# Substitutions in a nanobody against a RelE/ParE family toxin

The starting design is a nanobody whose binding loops, the CDRs, lie across strands and helices of its target, a type II toxin-antitoxin system RelE/ParE family toxin from Streptomycetaceae.

Target: MTAEWYILLEEDTRETRRAEGVELRLHRWTLVATQHIDGDEAQAAAAAEKLALRHAPAVLARHARPGDTPARHAFLTQDGGWVVLVKQRHRECHIRVTTARLIHTQEEKEAPPKSFKEKLRSALEDPQPPEPASRPWKPGGET

Starting nanobody: EVQLVESGGGVVQPGGSLRLSCVASRISFSISYMAWYRQTPGNQRDWLATIYNTGKKEYADSVKGRFTVSRDNAKNTVYLQMNSLRPEDTALYYCRDDVFGYWGQGTLVTVSS

In silico complex, binder last:
């Protein structure tokens, strides 16, 4: 079986939430891209390196001014993944870039709408969680 | 499969203008650096312009002031607006994803009187 190699790009976006009157600062790792690589593991690793050395996170780019050069430390971990620290204008973003094999896919399917008779029978037997609305979902927000 | 498809090439007189388009599919376009290159017979591909995922633009000196690169992430498309064309601009024009290294097949631009 030919492996389906991907690059996974994650960014640490900050989230502030108030819970019971307390302000919490949360680290939220967001999978911002999944990118198929035509080729083998070595080609995926090379692409991951380029991304780790070059990616400009959107959270920092929105505040960039002409001529800015962000600080960047790109670490290659012993497992072959990348951890990248990017800092600009007193803002910091952490990035992970990894290679991965796609092993399984399953497309979302909604169950057929229940008839009135079936809805009545279900309501009398056991309540169930609402079924989610069907819509396309792609990791990383690609269209 | 990842595909980059250029279009908009053609024949134009010196001083004329053309707008090239490159549509990407199956690529994480919003994080990619998109670039334009051109090639004449017997030569290597020359870099012309890059537009970064941030919108920052860079140009080769040979085209600065005449060419403008832009992108539309909603359409997965990068553009090259070429103005004040000269006969030496005659070439096969390629778009490239500079992050992942994918190339289009090219679109021919001919500038002749």
């Amino acid at each position: 079986m030919t492996a389906e190699w991907y690059i996974l790009l994650e960014e640490d976006t900050r989230e502030t939430r108030r819970a019971e009157g307390v302000e919490l600062r949360l680290h939220r790792w967001t999978l911002v891209a999944t990118q198929h690589i035509d080729g083998d593991e070595a080609q995926a690793a090379a692409a991951a390196e380029k991304l780790a050395l070059r990616h400009a996170p959107a959270v920092l780019a929105r505040h960039a001014r002409p001529g800015d050069t962000p600080a960047r430390h790109a670490f290659l971990t012993q497992d072959g993944g990348w951890v990248v620290l990017v800092k600009q204008r007193h803002r910091e973003c952490h990035i992970r870039v990894t290679t991965a094999r796609l092993i399984h896919t399953q497309e979302e399917k909604e169950a057929p709408p229940k008839s009135f008779k079936e809805k009545l029978r279900s309501a009398l037997e056991d309540p169930q969680p609402p079924e989610p609305a069907s819509r396309p979902w792609k990791p990383g927000g690609e269209t | 499969e990842v595909q980059l498809v250029e279009s908009g090439g053609g024949v134009v007189q010196p001083g004329g203008s053309l707008r090239l388009s490159c549509v990407a599919s199956r690529i994480s376009f919003s994080i990619s650096y998109m670039a334009w290159y051109r090639q004449t017979p017997g030569n290597q591909r020359d870099w012309l312009a890059t537009i970064y995922n941030t919108g920052k633009k860079e140009y080769a000196d040979s085209v600065k002031g005449r060419f403008t690169v832009s992108r539309d992430n909603a359409k997965n498309t990068v553009y090259l607006q070429m103005n004040s064309l000269r006969p030496e601009d005659t070439a096969l024009y390629y778009c490239r994803d500079d992050v992942f290294g994918y190339w289009g097949q090219g679109t021919l631009v001919t500038v002749s009187s």

Numbering is sequential along each chain, not by an antibody scheme. CDR1 hydrogen-bonds to target Q35 and sets I31 against target L9, A33, L51 and H55. CDR2 meets target A56 and A61, while CDR3 reaches target I37, D38 and L51. All structures and binding effects here are computed and await experimental testing.

## Trial 1: S28->T / V99->W / F100->V

Q: Binder S28 hydrogen-bonds to target T34 and Q35, V99 touches target L51, and F100 covers target Q35 and I37. What does replacing them do?

A: Computed binding goes down. The variant cannot be placed reliably, so contacts offer no explanation. The start remains the working design.

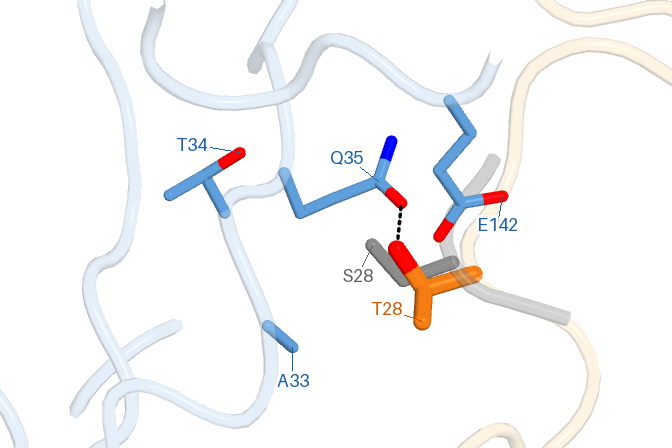
S28->T near target T34 and Q35, with the old side chain gray, the new orange and target residues blue. Throughout, dashed lines are the polar contacts of just the one model drawn; the text goes by what most predictions agree on, which may be fewer bonds.

## Trial 2: Y33->F / T54->V

Q: Binder Y33 rests on target R54 and hydrogen-bonds to its backbone; T54 touches target A61. What if both lose their hydroxyls?

A: The pair is predicted to be beneficial and enters the working design. F33 contacts target R54 and H55, V54 spans target A56 and A61, and binder N53 gains a hydrogen bond to target H55. Broader nonpolar packing may contribute.

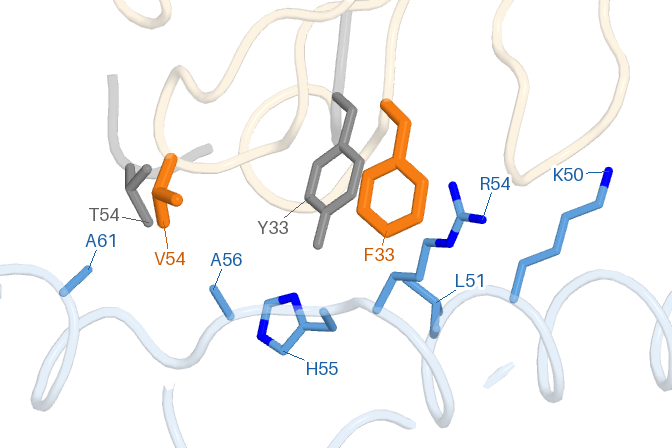
Y33->F / T54->V near target R54, H55, A56 and A61.

## Trial 3: F33->I / Y52->D / D98->E / V99->I

Q: Binder F33 and Y52 lean on target R54, D98's backbone hydrogen-bonds to target K50, and V99 touches target A47 and L51. How does this set fare?

A: Computed binding goes up, and the set is kept. I33 stays on target R54, I99 meets target K50 and L51, and D52 and E98 make only glancing contact. Added negative charge may suit this basic helix, though no substitution is isolated.

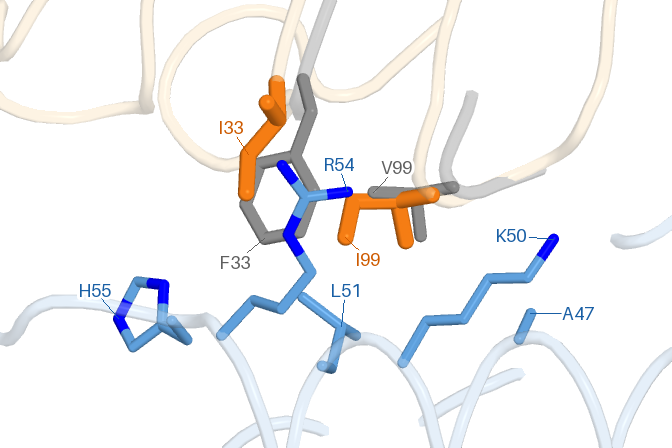
V99->I / F33->I near target K50, L51 and R54.

## Trial 4: V54->S / Y102->N

Q: Binder V54 covers target A56 and A61, and Y102 hydrogen-bonds to target D38. What do smaller polar residues do?

A: They are expected to reduce affinity. S54 retains only target A61, and N102 has no lasting contact. Either loss could be responsible.

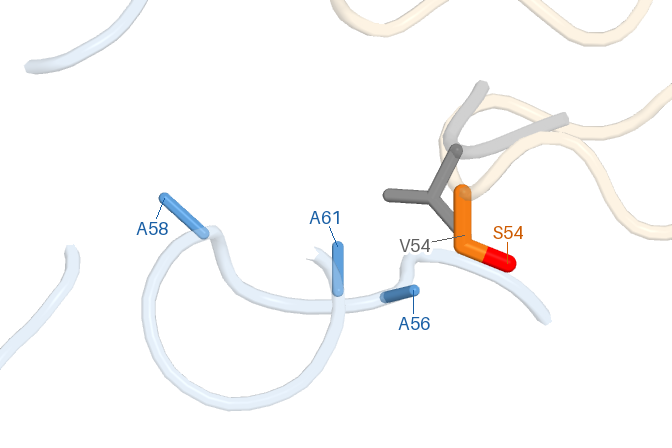
V54->S near target A56, A58 and A61.

## Trial 5: S28->V / D52->Y / V54->N / I99->V

Q: Binder S28 hydrogen-bonds to target Q35, D52 grazes target A56, V54 covers target A56 and A61, and I99 meets target K50 and L51. What follows from changing them?

A: Computed binding drops sharply. V28 lies against target Q35 and Y52 grazes target R54, but N54 loses target A61 and V99 loses target K50. Reduced packing is a plausible cause.

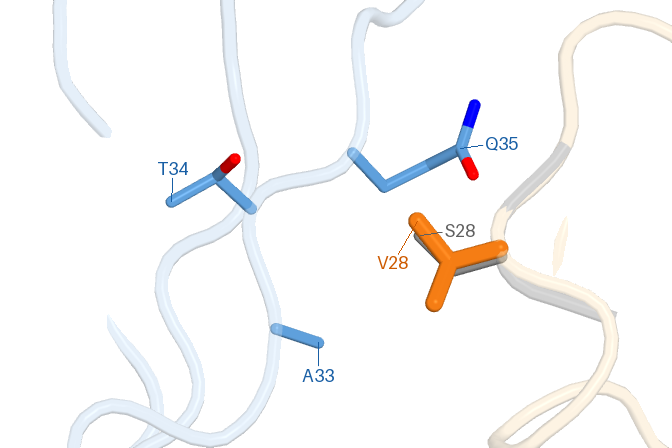
S28->V near target A33, T34 and Q35.

## Trial 6: I27->V / S28->V / G101->D

Q: Binder I27 grazes target Q35, S28 hydrogen-bonds to it, and G101 has no stable partner. What is this combination's effect?

A: It is expected to enhance affinity and is carried forward. Both valines contact target Q35; V28 also reaches target A33 and keeps its backbone hydrogen bond. D101 approaches target K50, so packing and charge attraction may both help. V28 also appeared in trial 5: a group's outcome need not describe each member.

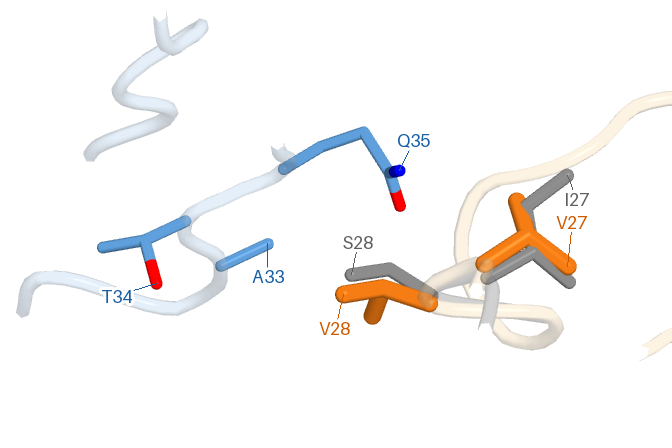
S28->V / I27->V near target A33, T34 and Q35.

## Trial 7: T50->Y / D52->L / I99->D / F100->Q

Q: Binder T50 and D52 graze target R54 and A56, respectively; I99 meets target K50 and L51, and F100 covers target Q35, I37 and A47. What happens on replacing them?

A: The set is predicted to be strongly deleterious. No dependable binding arrangement emerges, so blaming lost nonpolar CDR3 contact is conjecture.

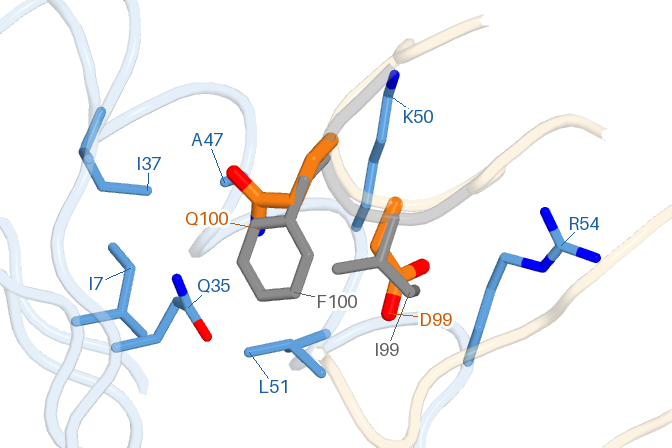
F100->Q / I99->D, overlaid on the working design's pose, near target I37, A47 and L51.

## Trial 8: V28->H / I31->N / F100->Q

Q: Binder V28 and F100 flank target Q35, while I31 nestles among target L9, A33, L51 and H55. How do polar replacements fare?

A: Computed binding falls steeply. H28 and N31 hydrogen-bond to the target backbone, but I31's packing disappears and Q100 keeps only target I37. The new bonds probably cannot repay the lost nonpolar burial.

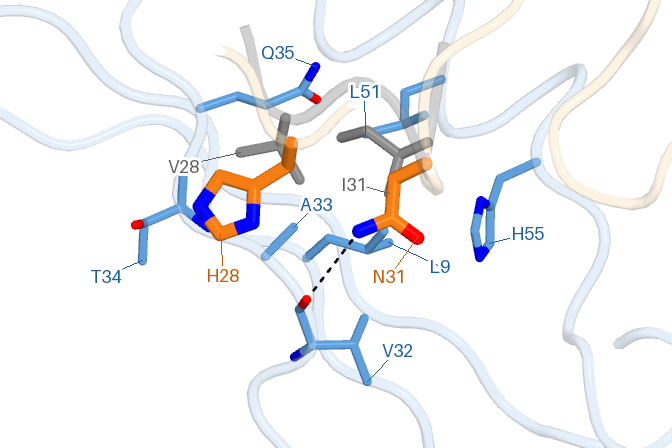
I31->N / V28->H near target L9, V32, A33 and T34.

## Trial 9: I33->L / V54->L / Y102->D

Q: Binder I33 touches target R54, V54 covers target A56 and A61, and Y102 hydrogen-bonds to target D38. What do leucines and an aspartate bring?

A: Computed binding goes down. L54 adds target A58 and binder D101 forms a salt bridge with target K50, but D102 loses contact, perhaps repelled by target D38.

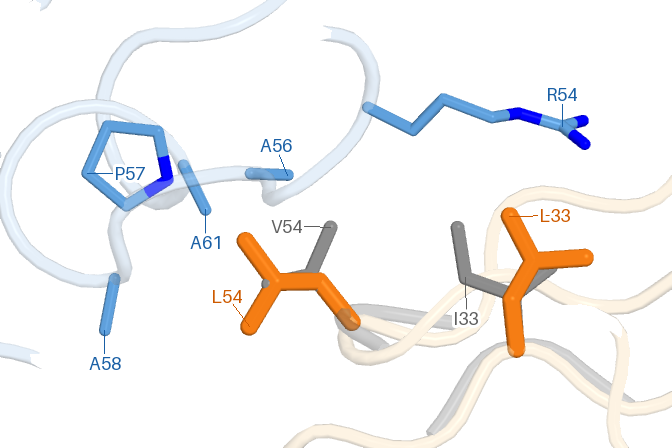
V54->L / I33->L near target R54, A56, A58 and A61.

## Trial 10: I31->V / K56->R / D101->W / Y102->I

Q: Binder I31 reaches target L51, K56 grazes target D68, D101 grazes target K50, and Y102 hydrogen-bonds to target D38. What results from these exchanges?

A: They are expected to reduce affinity greatly. V31 no longer reaches target L51, W101 lies against target K50, and I102 disengages. A less filled patch and the lost negative charge may both matter.

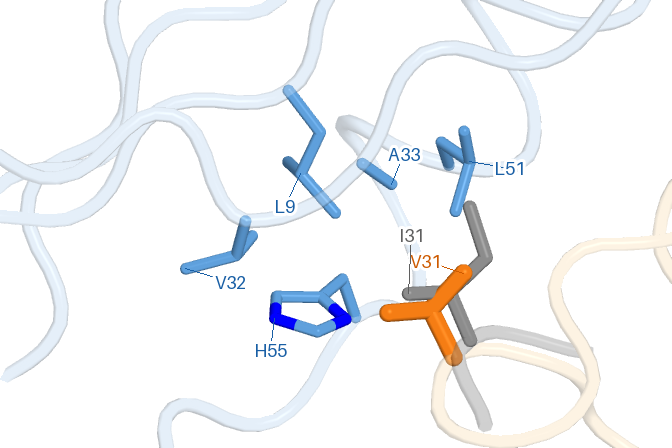
I31->V near target L9, A33, L51 and H55.

## Trial 11: N53->S / I99->M / Y102->A

Q: Binder N53 hydrogen-bonds to target H55 and A56, Y102 to target D38, and I99 meets target K50 and L51. How does this variant compare?

A: It is predicted to be deleterious. M99 adds target R54, but the hydrogen bonds to target H55 and D38 vanish, possibly outweighing that gain.

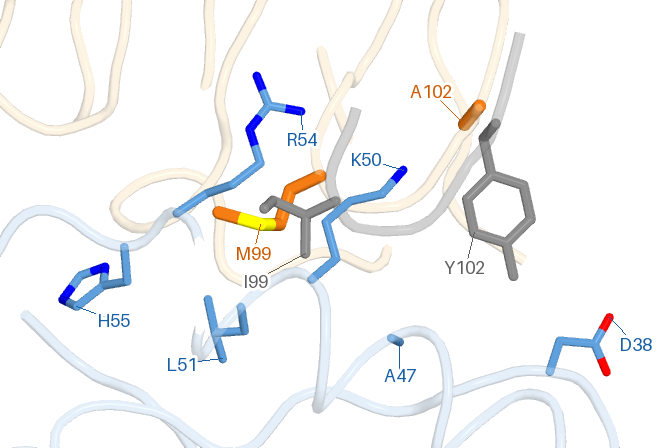
I99->M / Y102->A near target D38, K50, L51 and R54.

## Trial 12: I33->V / D52->N / Y102->I

Q: Binder I33 touches target R54, D52 grazes target A56, and Y102 hydrogen-bonds to target D38. What does altering them do?

A: The change is predicted to be neutral and is not kept. V33 loosens against target R54 while binder I99 gains contact there, perhaps compensating. I102 loses target D38, suggesting that this bond is not indispensable.

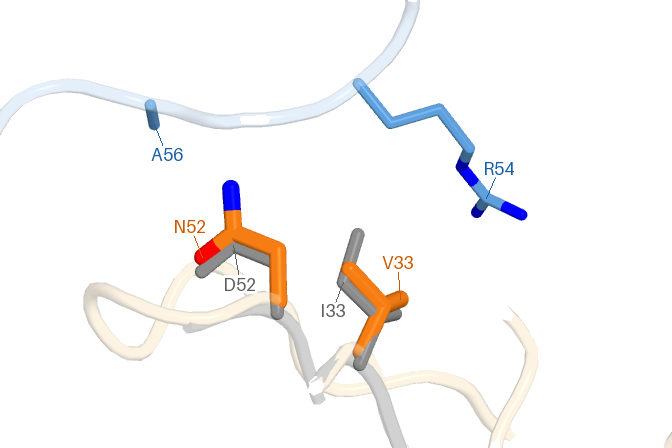
I33->V / D52->N near target R54 and A56.

## Trial 13: R26->F / I31->L / N53->D / V54->T

Q: Binder R26's backbone hydrogen-bonds to target Q35, I31 sits by target L9 and L51, and N53 and V54 share target A56. What is the combined effect?

A: Computed binding goes down markedly. The variant's position on the target is uncertain, leaving the cause unresolved.

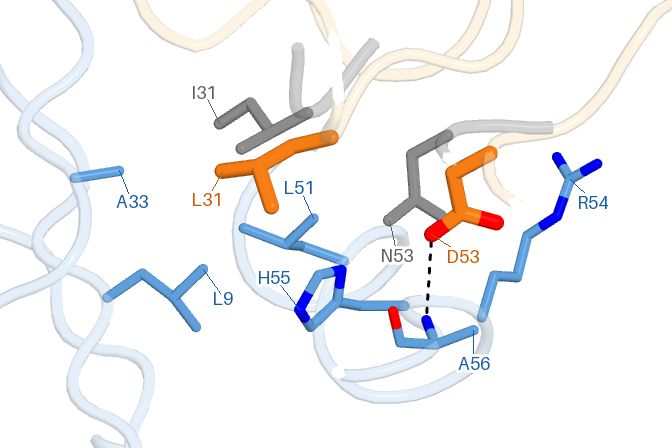
I31->L / N53->D near target L9, L51, H55 and A56.

## Trial 14: I31->H / F100->N

Q: Binder I31 and F100 occupy the patches around target L51 and I37, respectively. How do histidine and asparagine do there?

A: A large reduction in affinity is expected. H31 loses target L51, and N100 only skims target Q35, I37 and A47. Polar groups probably suit these largely nonpolar surfaces poorly.

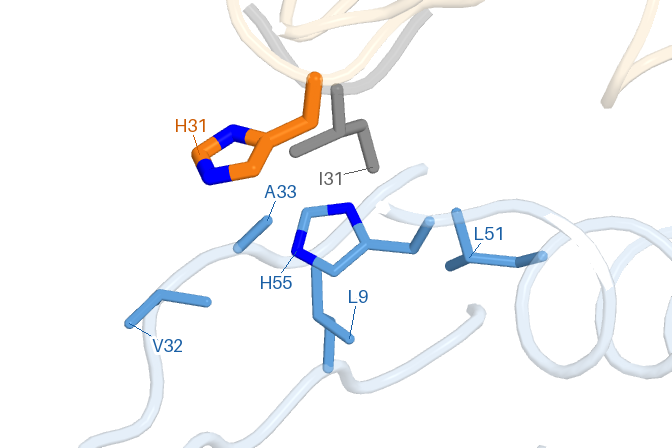
I31->H near target L9, A33, L51 and H55.

## Trial 15: K56->R / I99->Y / D101->Y / Y102->H

Q: Binder K56 grazes target D68, I99 and D101 adjoin target K50, and Y102 hydrogen-bonds to target D38. What comes of arginine plus a more aromatic CDR3?

A: The variant is predicted to be highly deleterious. Both new tyrosines contact target K50, but H102 only brushes target D38 and binder N53 loses its bond to target H55. The added bulk may shift the nanobody.

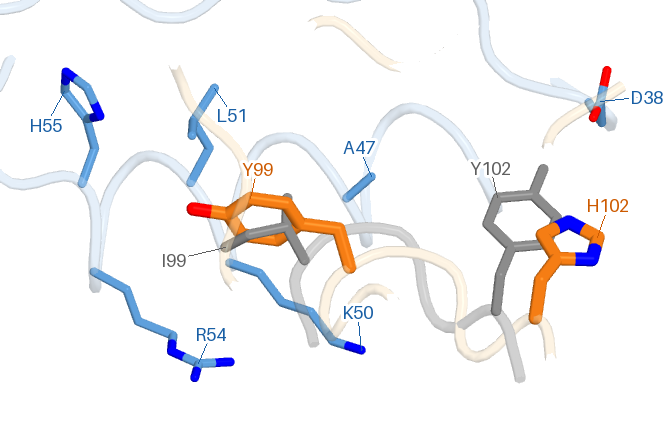
I99->Y / Y102->H near target D38, K50 and L51.

## Trial 16: I33->Y / F100->Q / D101->Y / Y102->K

Q: Binder I33 touches target R54, F100 covers target Q35, I37 and A47, D101 grazes target K50, and Y102 hydrogen-bonds to target D38. How do these replacements perform?

A: Computed binding declines. Y33 hydrogen-bonds to target R54, and Q100 to the backbone of target H36 and D38. Lost packing on target A33 and Q35 may cost more than those bonds supply.

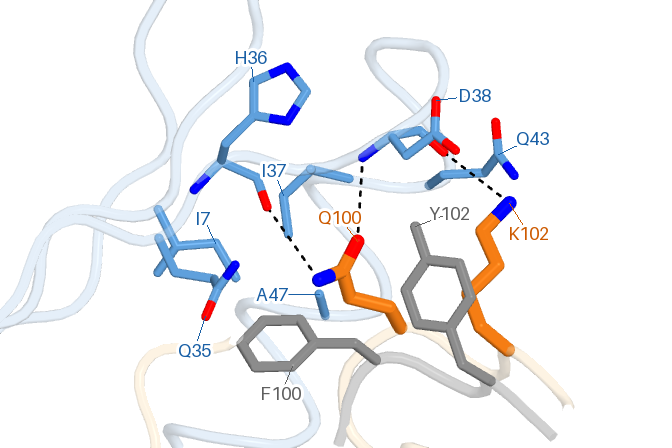
F100->Q / Y102->K near target H36, I37 and D38.

## Trial 17: S30->R / T50->E / F100->L

Q: Binder S30 has no stable partner, T50 grazes target R54, and F100 covers target Q35, I37 and A47. What do new charges and a leucine do?

A: They are expected to enhance affinity and are kept. R30 hydrogen-bonds to target V32's backbone, and E50 forms a salt bridge with target R54. These gains may outweigh L100 retaining only target Q35 and some lost contacts at binder positions 26 to 28.

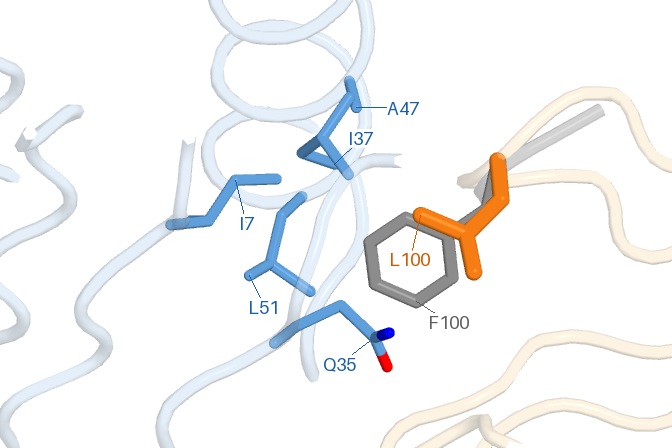
F100->L near target Q35, I37 and A47.

## The resulting design and what the target wants

The best design combines trials 2, 3, 6 and 17, with a confidently modelled interface and computed binding far above the start.

Final nanobody: EVQLVESGGGVVQPGGSLRLSCVASRVVFRISIMAWYRQTPGNQRDWLAEIDNVGKKEYADSVKGRFTVSRDNAKNTVYLQMNSLRPEDTALYYCRDEILDYWGQGTLVTVSS

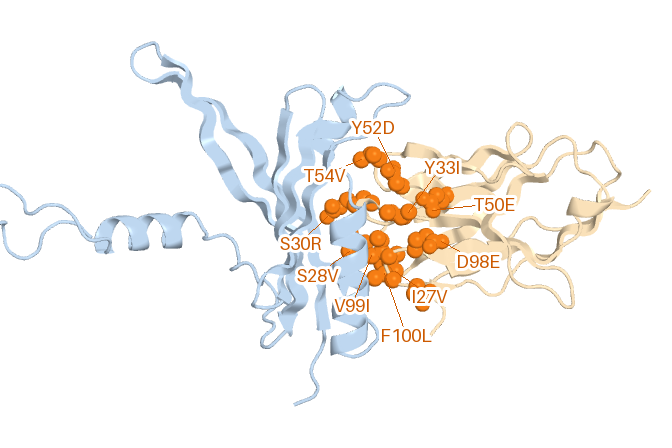
The final complex, with the target pale blue, the binder pale orange and side chains that differ from the start as orange spheres.

Because substitutions came in groups, preferences at single positions are inferences. The predictions favor aliphatic binder side chains: I31 among target L9, A33, L51 and H55, V28 and L100 on target Q35, I33 on target R54, V54 across target A56 and A61, and I99 against target A47, K50 and L51.

Around these, they favor N53 hydrogen-bonding to target H55 and A56, R30 reaching the target backbone, and acidic E50 and D101 near target R54 and K50. Binder Y102 offers a bond to target D38 but appears replaceable in some combinations. The predictions argue against polar residues at binder positions 31, 54 and 100, large aromatics at 99 and 101, and giving up central nonpolar packing for extra hydrogen bonds.